# Editing a nanobody against a RelE/StbE family toxin

Our target is a bacterial addiction module toxin of the RelE/StbE family.

Target sequence: MEVAFSKSFKKEFSKRIKSTPSEKEFWTKLEIFIADPFHQLLKTHKLSGKLKGLWSFSVEYDVRVIFYITKDKPKKAVFVDIGTHHEVY

Starting nanobody, numbered sequentially along the chain: QVQLVESGGGLVQAGGSLRLSCAASGYTSSILLTGWFRQAPGKEREGVAAMGPRTDYTLYADSVKGRFTISRDKGKNTVYLQMDSLKPEDTATYYCAAIRLSGVFHLKTHWGQGTQVTVSS

Predicted structure:
């Protein structure tokens, strides 16, 4: 899966994740996501309500990445947010 | 800034075995995923197997499951593809590829030159 990072994702990563224990876990889960975005460990799922059309995968307990998948060929996953449940929902 | 060198290809009879190697050099600490692809003449390039440096997760194409094994040398930047029970349909050019992080949130794919595998019936 090709991955792109939005400006908003980079901003929130720097604010919430950079230089925390979650940063290491993010890079580990990114490795899995690039290989298999629907790997069981990621708990990837579609979102509903105001976030309809977006997806979520788990970095660790309570920390998630929010992304969408483009209609391009090849498809890309565009990461748009990262943080705890309360931060991203 | 990452260079990949494949080796281990050749001619083998059906049912035989080969071991491919992919030695990575340069900024190898930035590699997120290393994998093997193959392309037969007149066919599209297809993924064969992949693994990463941080996890034990491995991914295989259905056509090679149970016959091919991807592994890595923990002390070196080398990834292997063990190919057993080879079939004529496995005949292709095999490419090593690595996805790396080249700066802040920039992913780049590097390709090796390819190594030929020919399986005779």
């Amino acid at each position: 899966m090709e991955v792109a990072f939005s400006k908003s994702f980079k901003k929130e990563f720097s604010k919430r994740i950079k230089s925390t224990p979650s940063e290491k876990e993010f890079w580990t889960k990114l490795e899995i996501f690039i290989a298999d975005p629907f790997h069981q460990l990621l708990k990837t799922h579609k979102l509903s309500g105001k976030l309809k059309g977006l997806w979520s995968f788990s970095v660790e307990y309570d920390v998630r990445v929010i992304f969408y998948i483009t209609k391009d060929k090849p498809k890309k996953a565009v990461f748009v947010d990262i943080g705890t449940h309360h931060e991203v929902y | 800034q990452v260079q990949l060198v494949e080796s281990g290809g050749g001619l083998v009879q059906a049912g035989g075995s080969l071991r491919l190697s992919c030695a990575a050099s340069g900024y190898t600490s930035s590699i997120l995923l290393t994998g093997w692809f193959r392309q037969a003449p007149g066919k599209e390039r297809e993924g064969v197997a992949a693994m990463g440096p941080r996890t034990d997760y491995t991914l295989y194409a259905d056509s090679v499951k149970g016959r091919f094994t991807i592994s890595r040398d923990k002390g070196k930047n080398t990834v292997y593809l063990q190919m057993d029970s080879l079939k004529p349909e496995d005949t292709a050019t095999y490419y090593c590829a690595a996805i790396r992080l080249s700066g802040v949130f920039h992913l780049k794919t590097h390709w090796g030159q390819g190594t030929q595998v020919t399986v005779s019936s």

Every structure and outcome here is a computed prediction, untested by experiment.

## Glutamate in place of Arg100

With this charge reversal in the binder's CDR3, binding should persist about unchanged. Neither version has a reliable pose to interpret, and the starting design remains our baseline, the best so far.

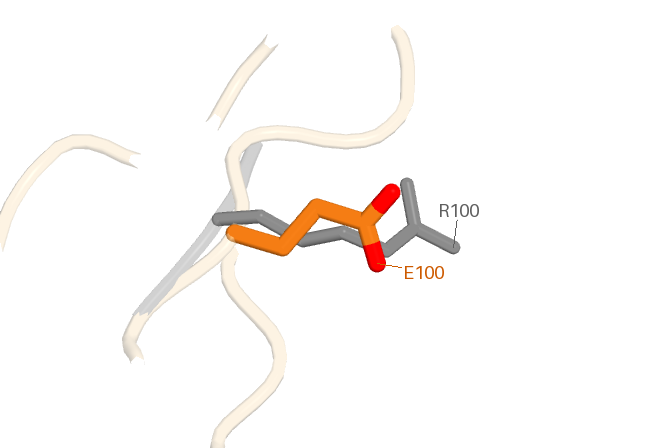
Glutamate in place of Arg100, with no target residue near enough to draw; close-ups show old side chains gray, new ones orange and target residues blue. Throughout, dashed lines are the polar contacts of just the one model drawn; the text counts only contacts that most of the models share.

## Serine, valine, leucine and glutamine in place of Gly52, Thr55, Phe105 and Leu107

Engineered into the baseline, these edits loosen predicted binding. The placement is still uncertain, so contacts cannot tell us why. We drop all four.

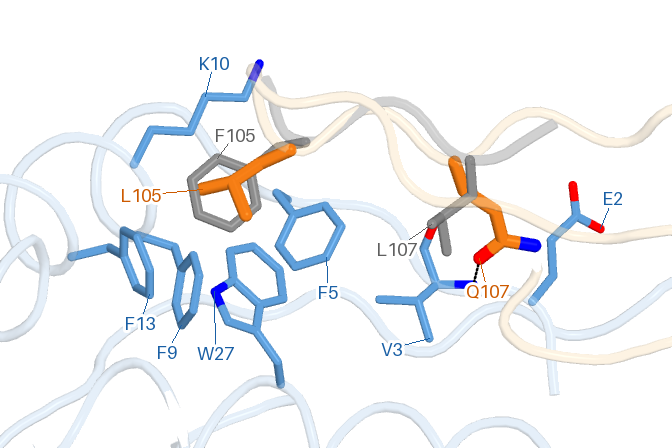
Leucine and glutamine in place of Phe105 and Leu107, near target Phe5, Phe9, Phe13 and Trp27.

## Glutamine and glutamate in place of Leu101 and Val104

Introduced into CDR3, this pair is a predicted improvement, and a credible pose emerges. Binder Gln101 rests against target Trp27, while Glu104 forms a salt bridge with target Lys18, despite the like charge of target Glu23 nearby. Either edit could be helping, and both carry forward.

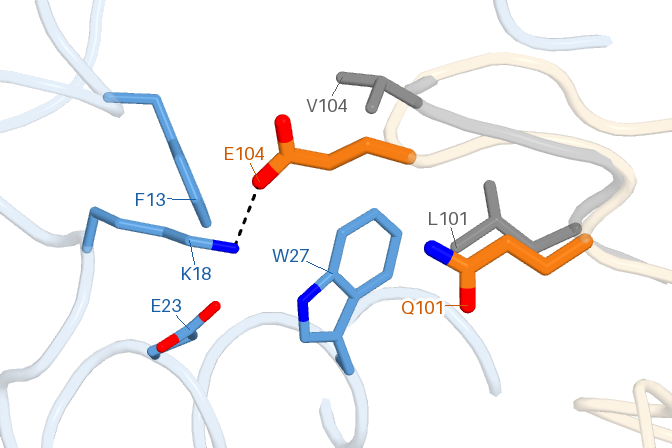
Glutamine and glutamate in place of Leu101 and Val104, near target Lys18, Glu23 and Trp27.

## Alanine in place of Thr55

When this CDR2 edit is applied, binding should hold steady. Threonine has no consistent contact and alanine only grazes target Glu31, so little seems at stake. Threonine stays.

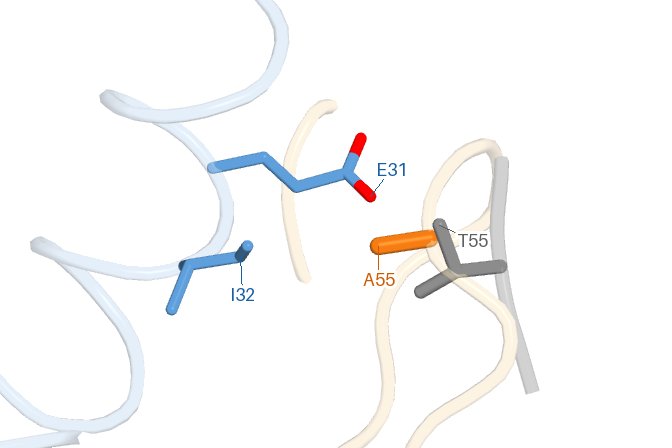
Alanine in place of Thr55, near target Glu31 and Ile32, with the old binder overlaid on the new pose.

## Valine and leucine in place of Ile99 and Glu104

Built into the baseline, these edits preserve predicted binding. Valine, like isoleucine, touches target Ile34. Leucine trades the bridge to target Lys18 for packing against Trp27 and escapes the repulsion from Glu23, so gains and losses may cancel. Neither edit is kept.

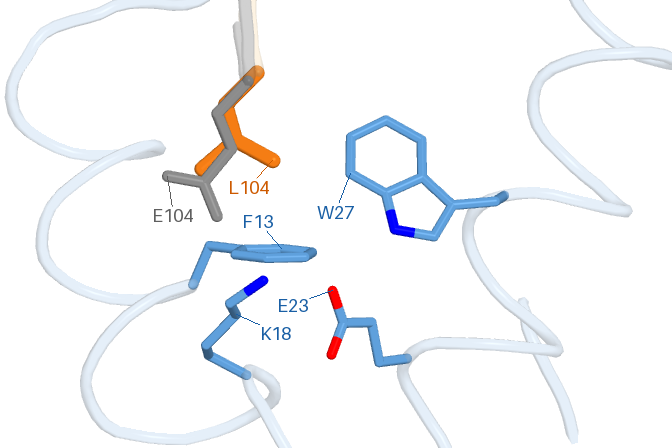
Leucine in place of Glu104, near target Lys18, Glu23 and Trp27.

## Serine and valine in place of Pro53 and Ile99

This pair is an improvement for modelled binding and enters the baseline. The contacts don't explain it: binder position 53 still skims target Glu31, and position 99 still meets target Ile34. Removing proline might let CDR2 relax, but no mutant tests that alone.

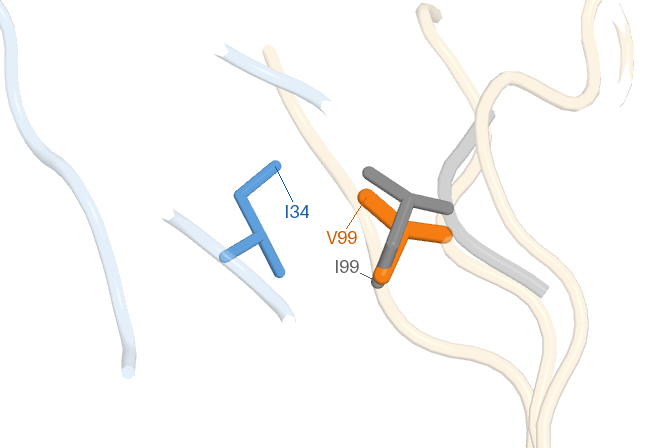
Valine in place of Ile99, beside target Ile34.

## Alanine in place of Thr55, alongside Ser53

With alanine in this newer setting, binding should stay much the same. Threonine's packing against target Thr28 gives way to a backbone hydrogen bond with Glu31. Binder Leu32 also reaches that glutamate, and Glu104 replaces Gln101 against target Trp27. The exchange looks even, and the baseline stands.

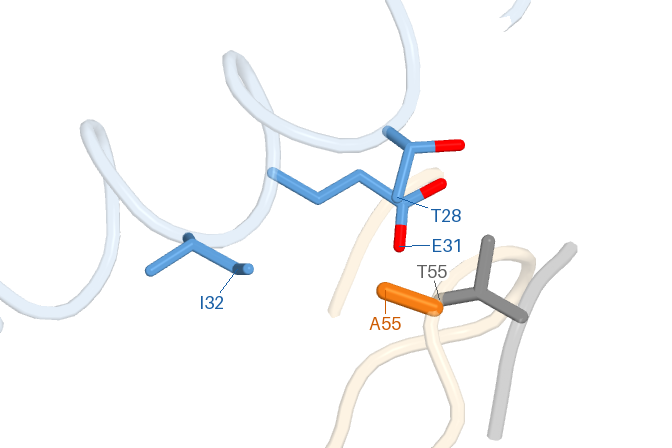
Alanine in place of Thr55, near target Thr28, Glu31 and Ile32.

## Serine and phenylalanine in place of Thr55 and Leu107

Together, these edits maintain predicted binding. Serine gives up target Thr28 and hydrogen-bonds to Glu31 through backbone and side chain. Phenylalanine keeps leucine's contact with target Phe5 and adds Leu30. Extra contacts bring no clear gain here, and we keep neither edit.

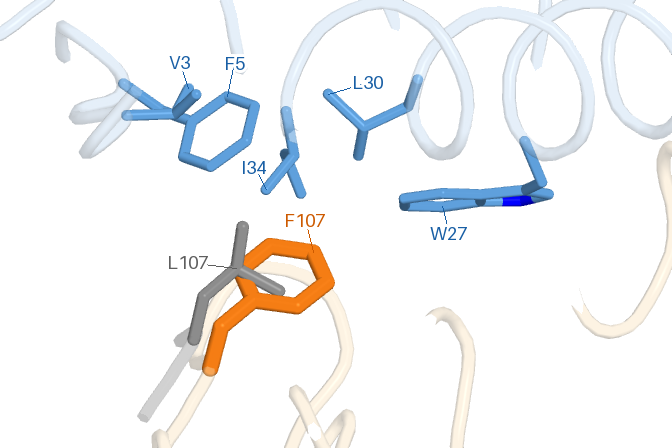
Phenylalanine in place of Leu107, near target Phe5, Trp27 and Leu30.

## Threonine in place of Gly52

Introduced into CDR2, threonine is an improvement for predicted binding. Glycine scarcely reaches target Glu31, whereas threonine lies against it and forms a hydrogen bond. Binder Thr55 gains a backbone bond to the same glutamate, although Leu59 leaves target Ala35. A modest side chain plausibly fills empty space here, and this mutant becomes the baseline.

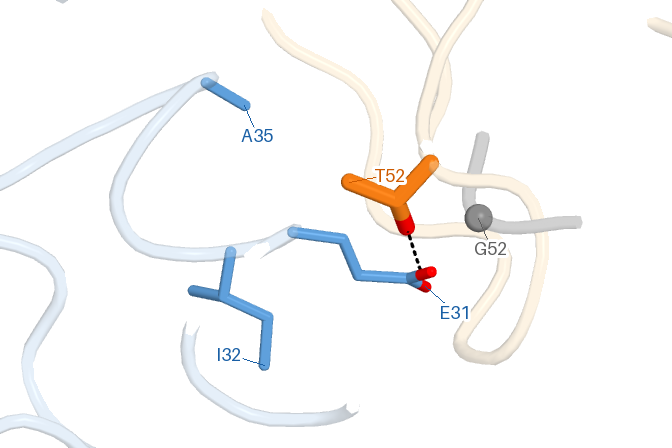
Threonine in place of Gly52, near target Glu31, Ile32 and Ala35.

## Tyrosines in place of Arg54 and Phe105

When both tyrosines go in, binding should weaken sharply. Binder position 54 keeps its packing and backbone bond to target Glu31 but loses the salt bridge, and Thr52 and Ser53 lose their hydrogen bonds there.

Binder Phe105 nestles among target Phe5, Phe9, Lys10, Phe13 and Trp27, while tyrosine retains only Lys10 and Phe13. Its hydroxyl may suit this oily pocket poorly, but either edit could be responsible. Both are discarded.

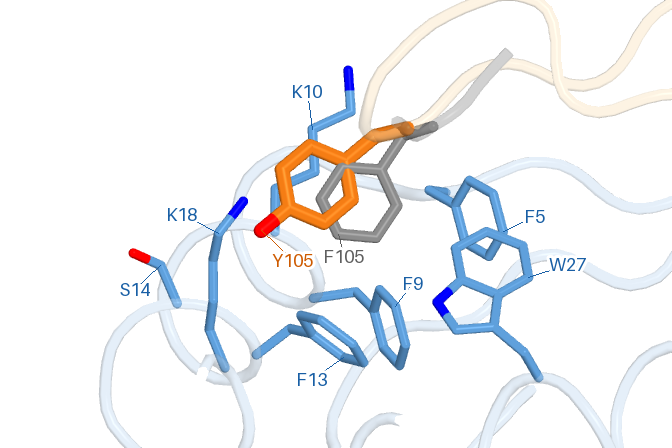
Tyrosine in place of Phe105, near target Phe5, Phe9, Lys10, Phe13 and Trp27.

## Alanine and lysine in place of Thr55 and Tyr57

Engineered into the baseline, this pair tightens predicted binding and carries forward. Alanine keeps only the backbone bond to target Glu31, and lysine gives up tyrosine's hydrogen bond to target Asp36 and contact with His39. Both now lean on target Ile32, as does binder Leu59.

Among other shifts, binder Arg54 replaces Gln101 against target Trp27, and Thr52 loses its hydrogen bond. Covering the hydrophobic Ile32 may outweigh the lost bonds. Alanine alone is neutral on earlier baselines, which points to lysine or the combination.

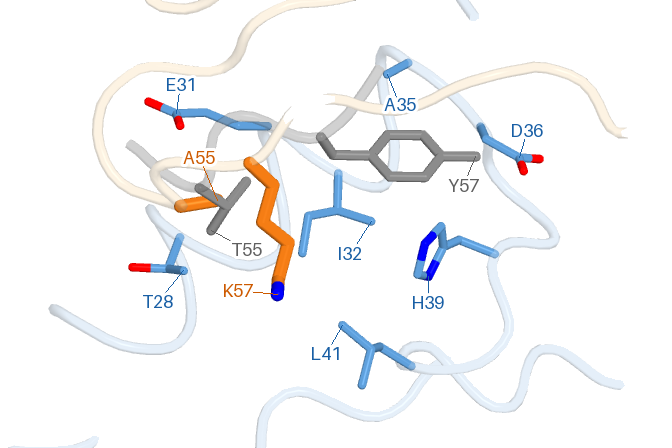
Alanine and lysine in place of Thr55 and Tyr57, near target Glu31, Ile32, Asp36 and His39.

## Leucine in place of Thr52

In this binder, leucine is a neutral change for predicted binding. It keeps threonine's contact with target Glu31 and adds Ile32, suggesting that filling this space matters more than having a hydroxyl. The baseline is unchanged.

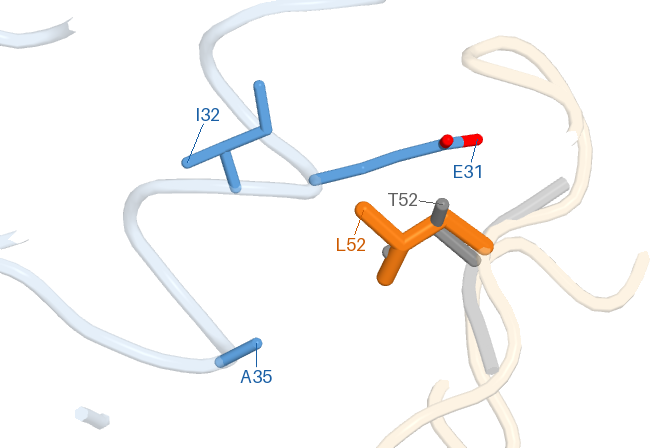
Leucine in place of Thr52, near target Glu31, Ile32 and Ala35.

## Leucine and aspartate in place of Glu104 and Phe105

With these CDR3 edits, binding should weaken greatly. Leucine loses the bridge to target Lys18. Aspartate forms one with target Lys10 but abandons all four of phenylalanine's aromatic partners. Since an earlier mutant tolerates Leu104, the likelier cause is exchanging a hydrophobic ring for a small, charged group. We keep neither.

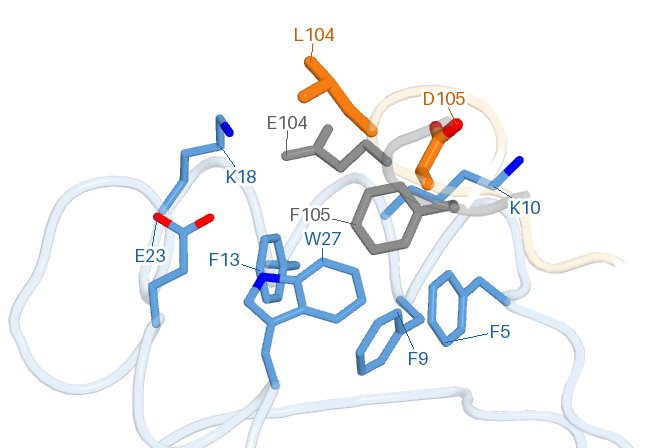
Leucine and aspartate in place of Glu104 and Phe105, near target Lys10, Phe13, Lys18 and Trp27.

## Asparagine, arginine, lysine and isoleucine in place of Leu32, Thr52, Arg54 and Lys57

Built into the baseline, these edits loosen predicted binding severely. Arg52 gains a salt bridge to target Glu31, but binder position 32 now hardly reaches that residue, Ser53 and Ala55 lose their backbone bonds to it, and positions 54 and 57 disengage. One new bridge apparently cannot replace a well-seated loop. No single edit can be blamed, and all are dropped.

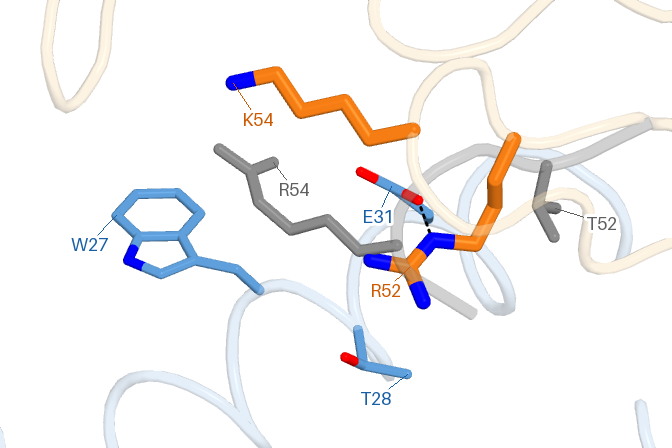
Arginine and lysine in place of Thr52 and Arg54, near target Trp27, Thr28 and Glu31.

## Histidine and threonine in place of Ala55 and Glu104

This pair is a large setback for modelled binding and is not kept. Histidine loses alanine's backbone bond to target Glu31 and its contact with Ile32. Threonine still touches target Trp27 but cannot bridge to Lys18. An earlier mutant tolerates losing that bridge, so histidine's bulk is a suspect, though an unproven one.

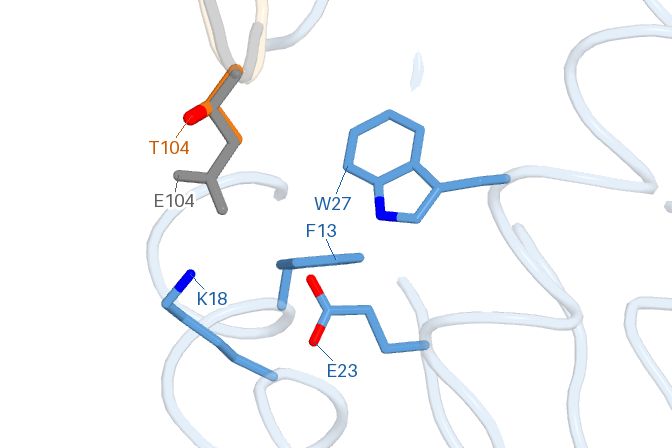
Threonine in place of Glu104, near target Lys18, Glu23 and Trp27.

## Asparagine in place of Thr58

When this edit is applied, binding should remain about level. Neither residue steadily touches the target. Nearby, binder Thr52 and Ser53 gain hydrogen bonds to target Glu31 while Ala55 slips off target Ile32, without evident net benefit. Threonine stays.

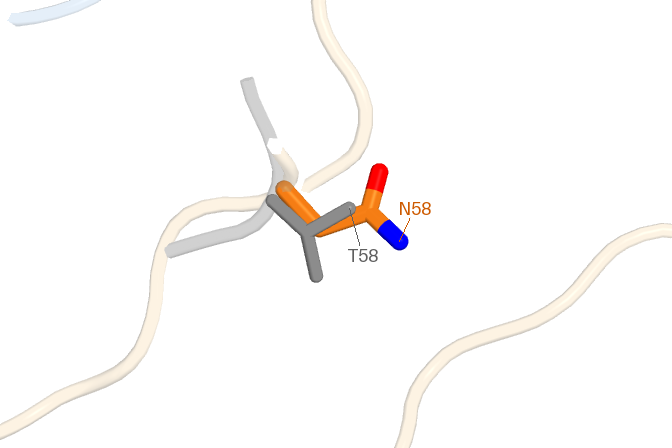
Asparagine in place of Thr58, with no target residue close enough to show.

## Asparagine in place of the binder's Thr28

Engineered into CDR1, this edit preserves predicted binding, presumably because neither side chain engages the target. The baseline holds.

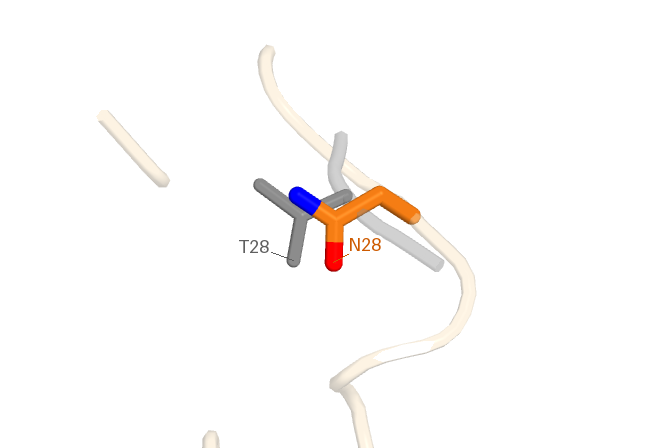
Asparagine in place of binder Thr28, with no target residue within drawing range.

## Asparagine, isoleucine and two leucines in place of Ser30, Thr34, Thr52 and Ser102

Introduced together, these edits are a predicted improvement, and all are kept. Only Leu52 makes steady contact, adding target Ile32 to threonine's partner, Glu31. Binder Leu59 gains target His39, while Ala55 leaves target Ile32. Yet Leu52 alone is neutral, so the other edits may help indirectly, in ways the contacts don't reveal.

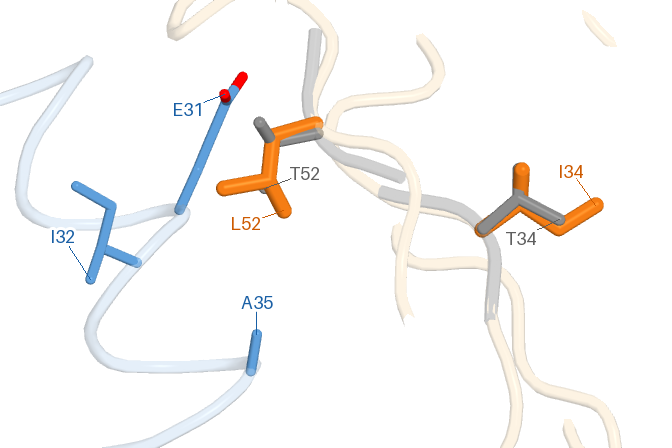
Leucine and isoleucine in place of Thr52 and Thr34, with target Glu31, Ile32 and Ala35.

## What this target wants from a binder

That last mutant is our best overall, with a confidently modelled interface and far better predicted binding than the start.

Final sequence: QVQLVESGGGLVQAGGSLRLSCAASGYTSNILLIGWFRQAPGKEREGVAAMLSRADKTLYADSVKGRFTISRDKGKNTVYLQMDSLKPEDTATYYCAAVRQLGEFHLKTHWGQGTQVTVSS

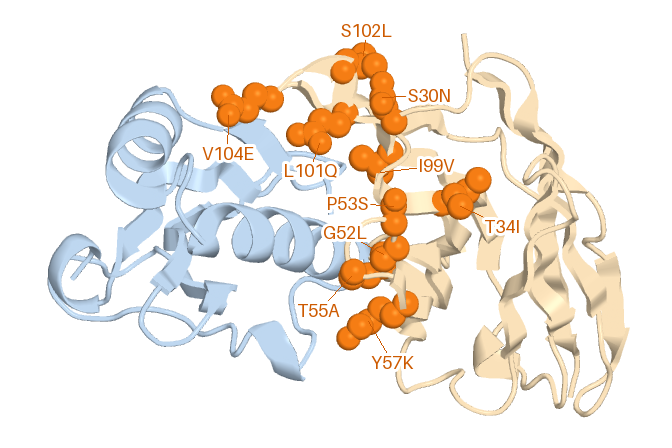
The final complex, with the target pale blue, the binder pale orange and side chains that differ from the start as orange spheres.

In CDR3, the predictions favor phenylalanine at 105, set among target Phe5, Phe9, Lys10, Phe13 and Trp27. Hydrophobic side chains at 99 and 107 cover target Ile34 and Phe5. Glu104 pairs with target Lys18, though leucine can be tolerated there. In the framework, the unedited Glu44 bridges to target Lys73.

In CDR2, they favor a loop that hugs the target's helix, with backbone hydrogen bonds from positions 53 to 55 to target Glu31. That goes with threonine or leucine at 52, arginine at 54 and a small residue at 55. Binder leucines 32, 33 and 59 extend the packing along the same stretch.

They disfavor the combinations that put a polar or charged group at 105, replace Arg54, or bring a bulky residue to 55. A new salt bridge is not expected to make up for losing the aromatic pocket or the backbone's hold on target Glu31.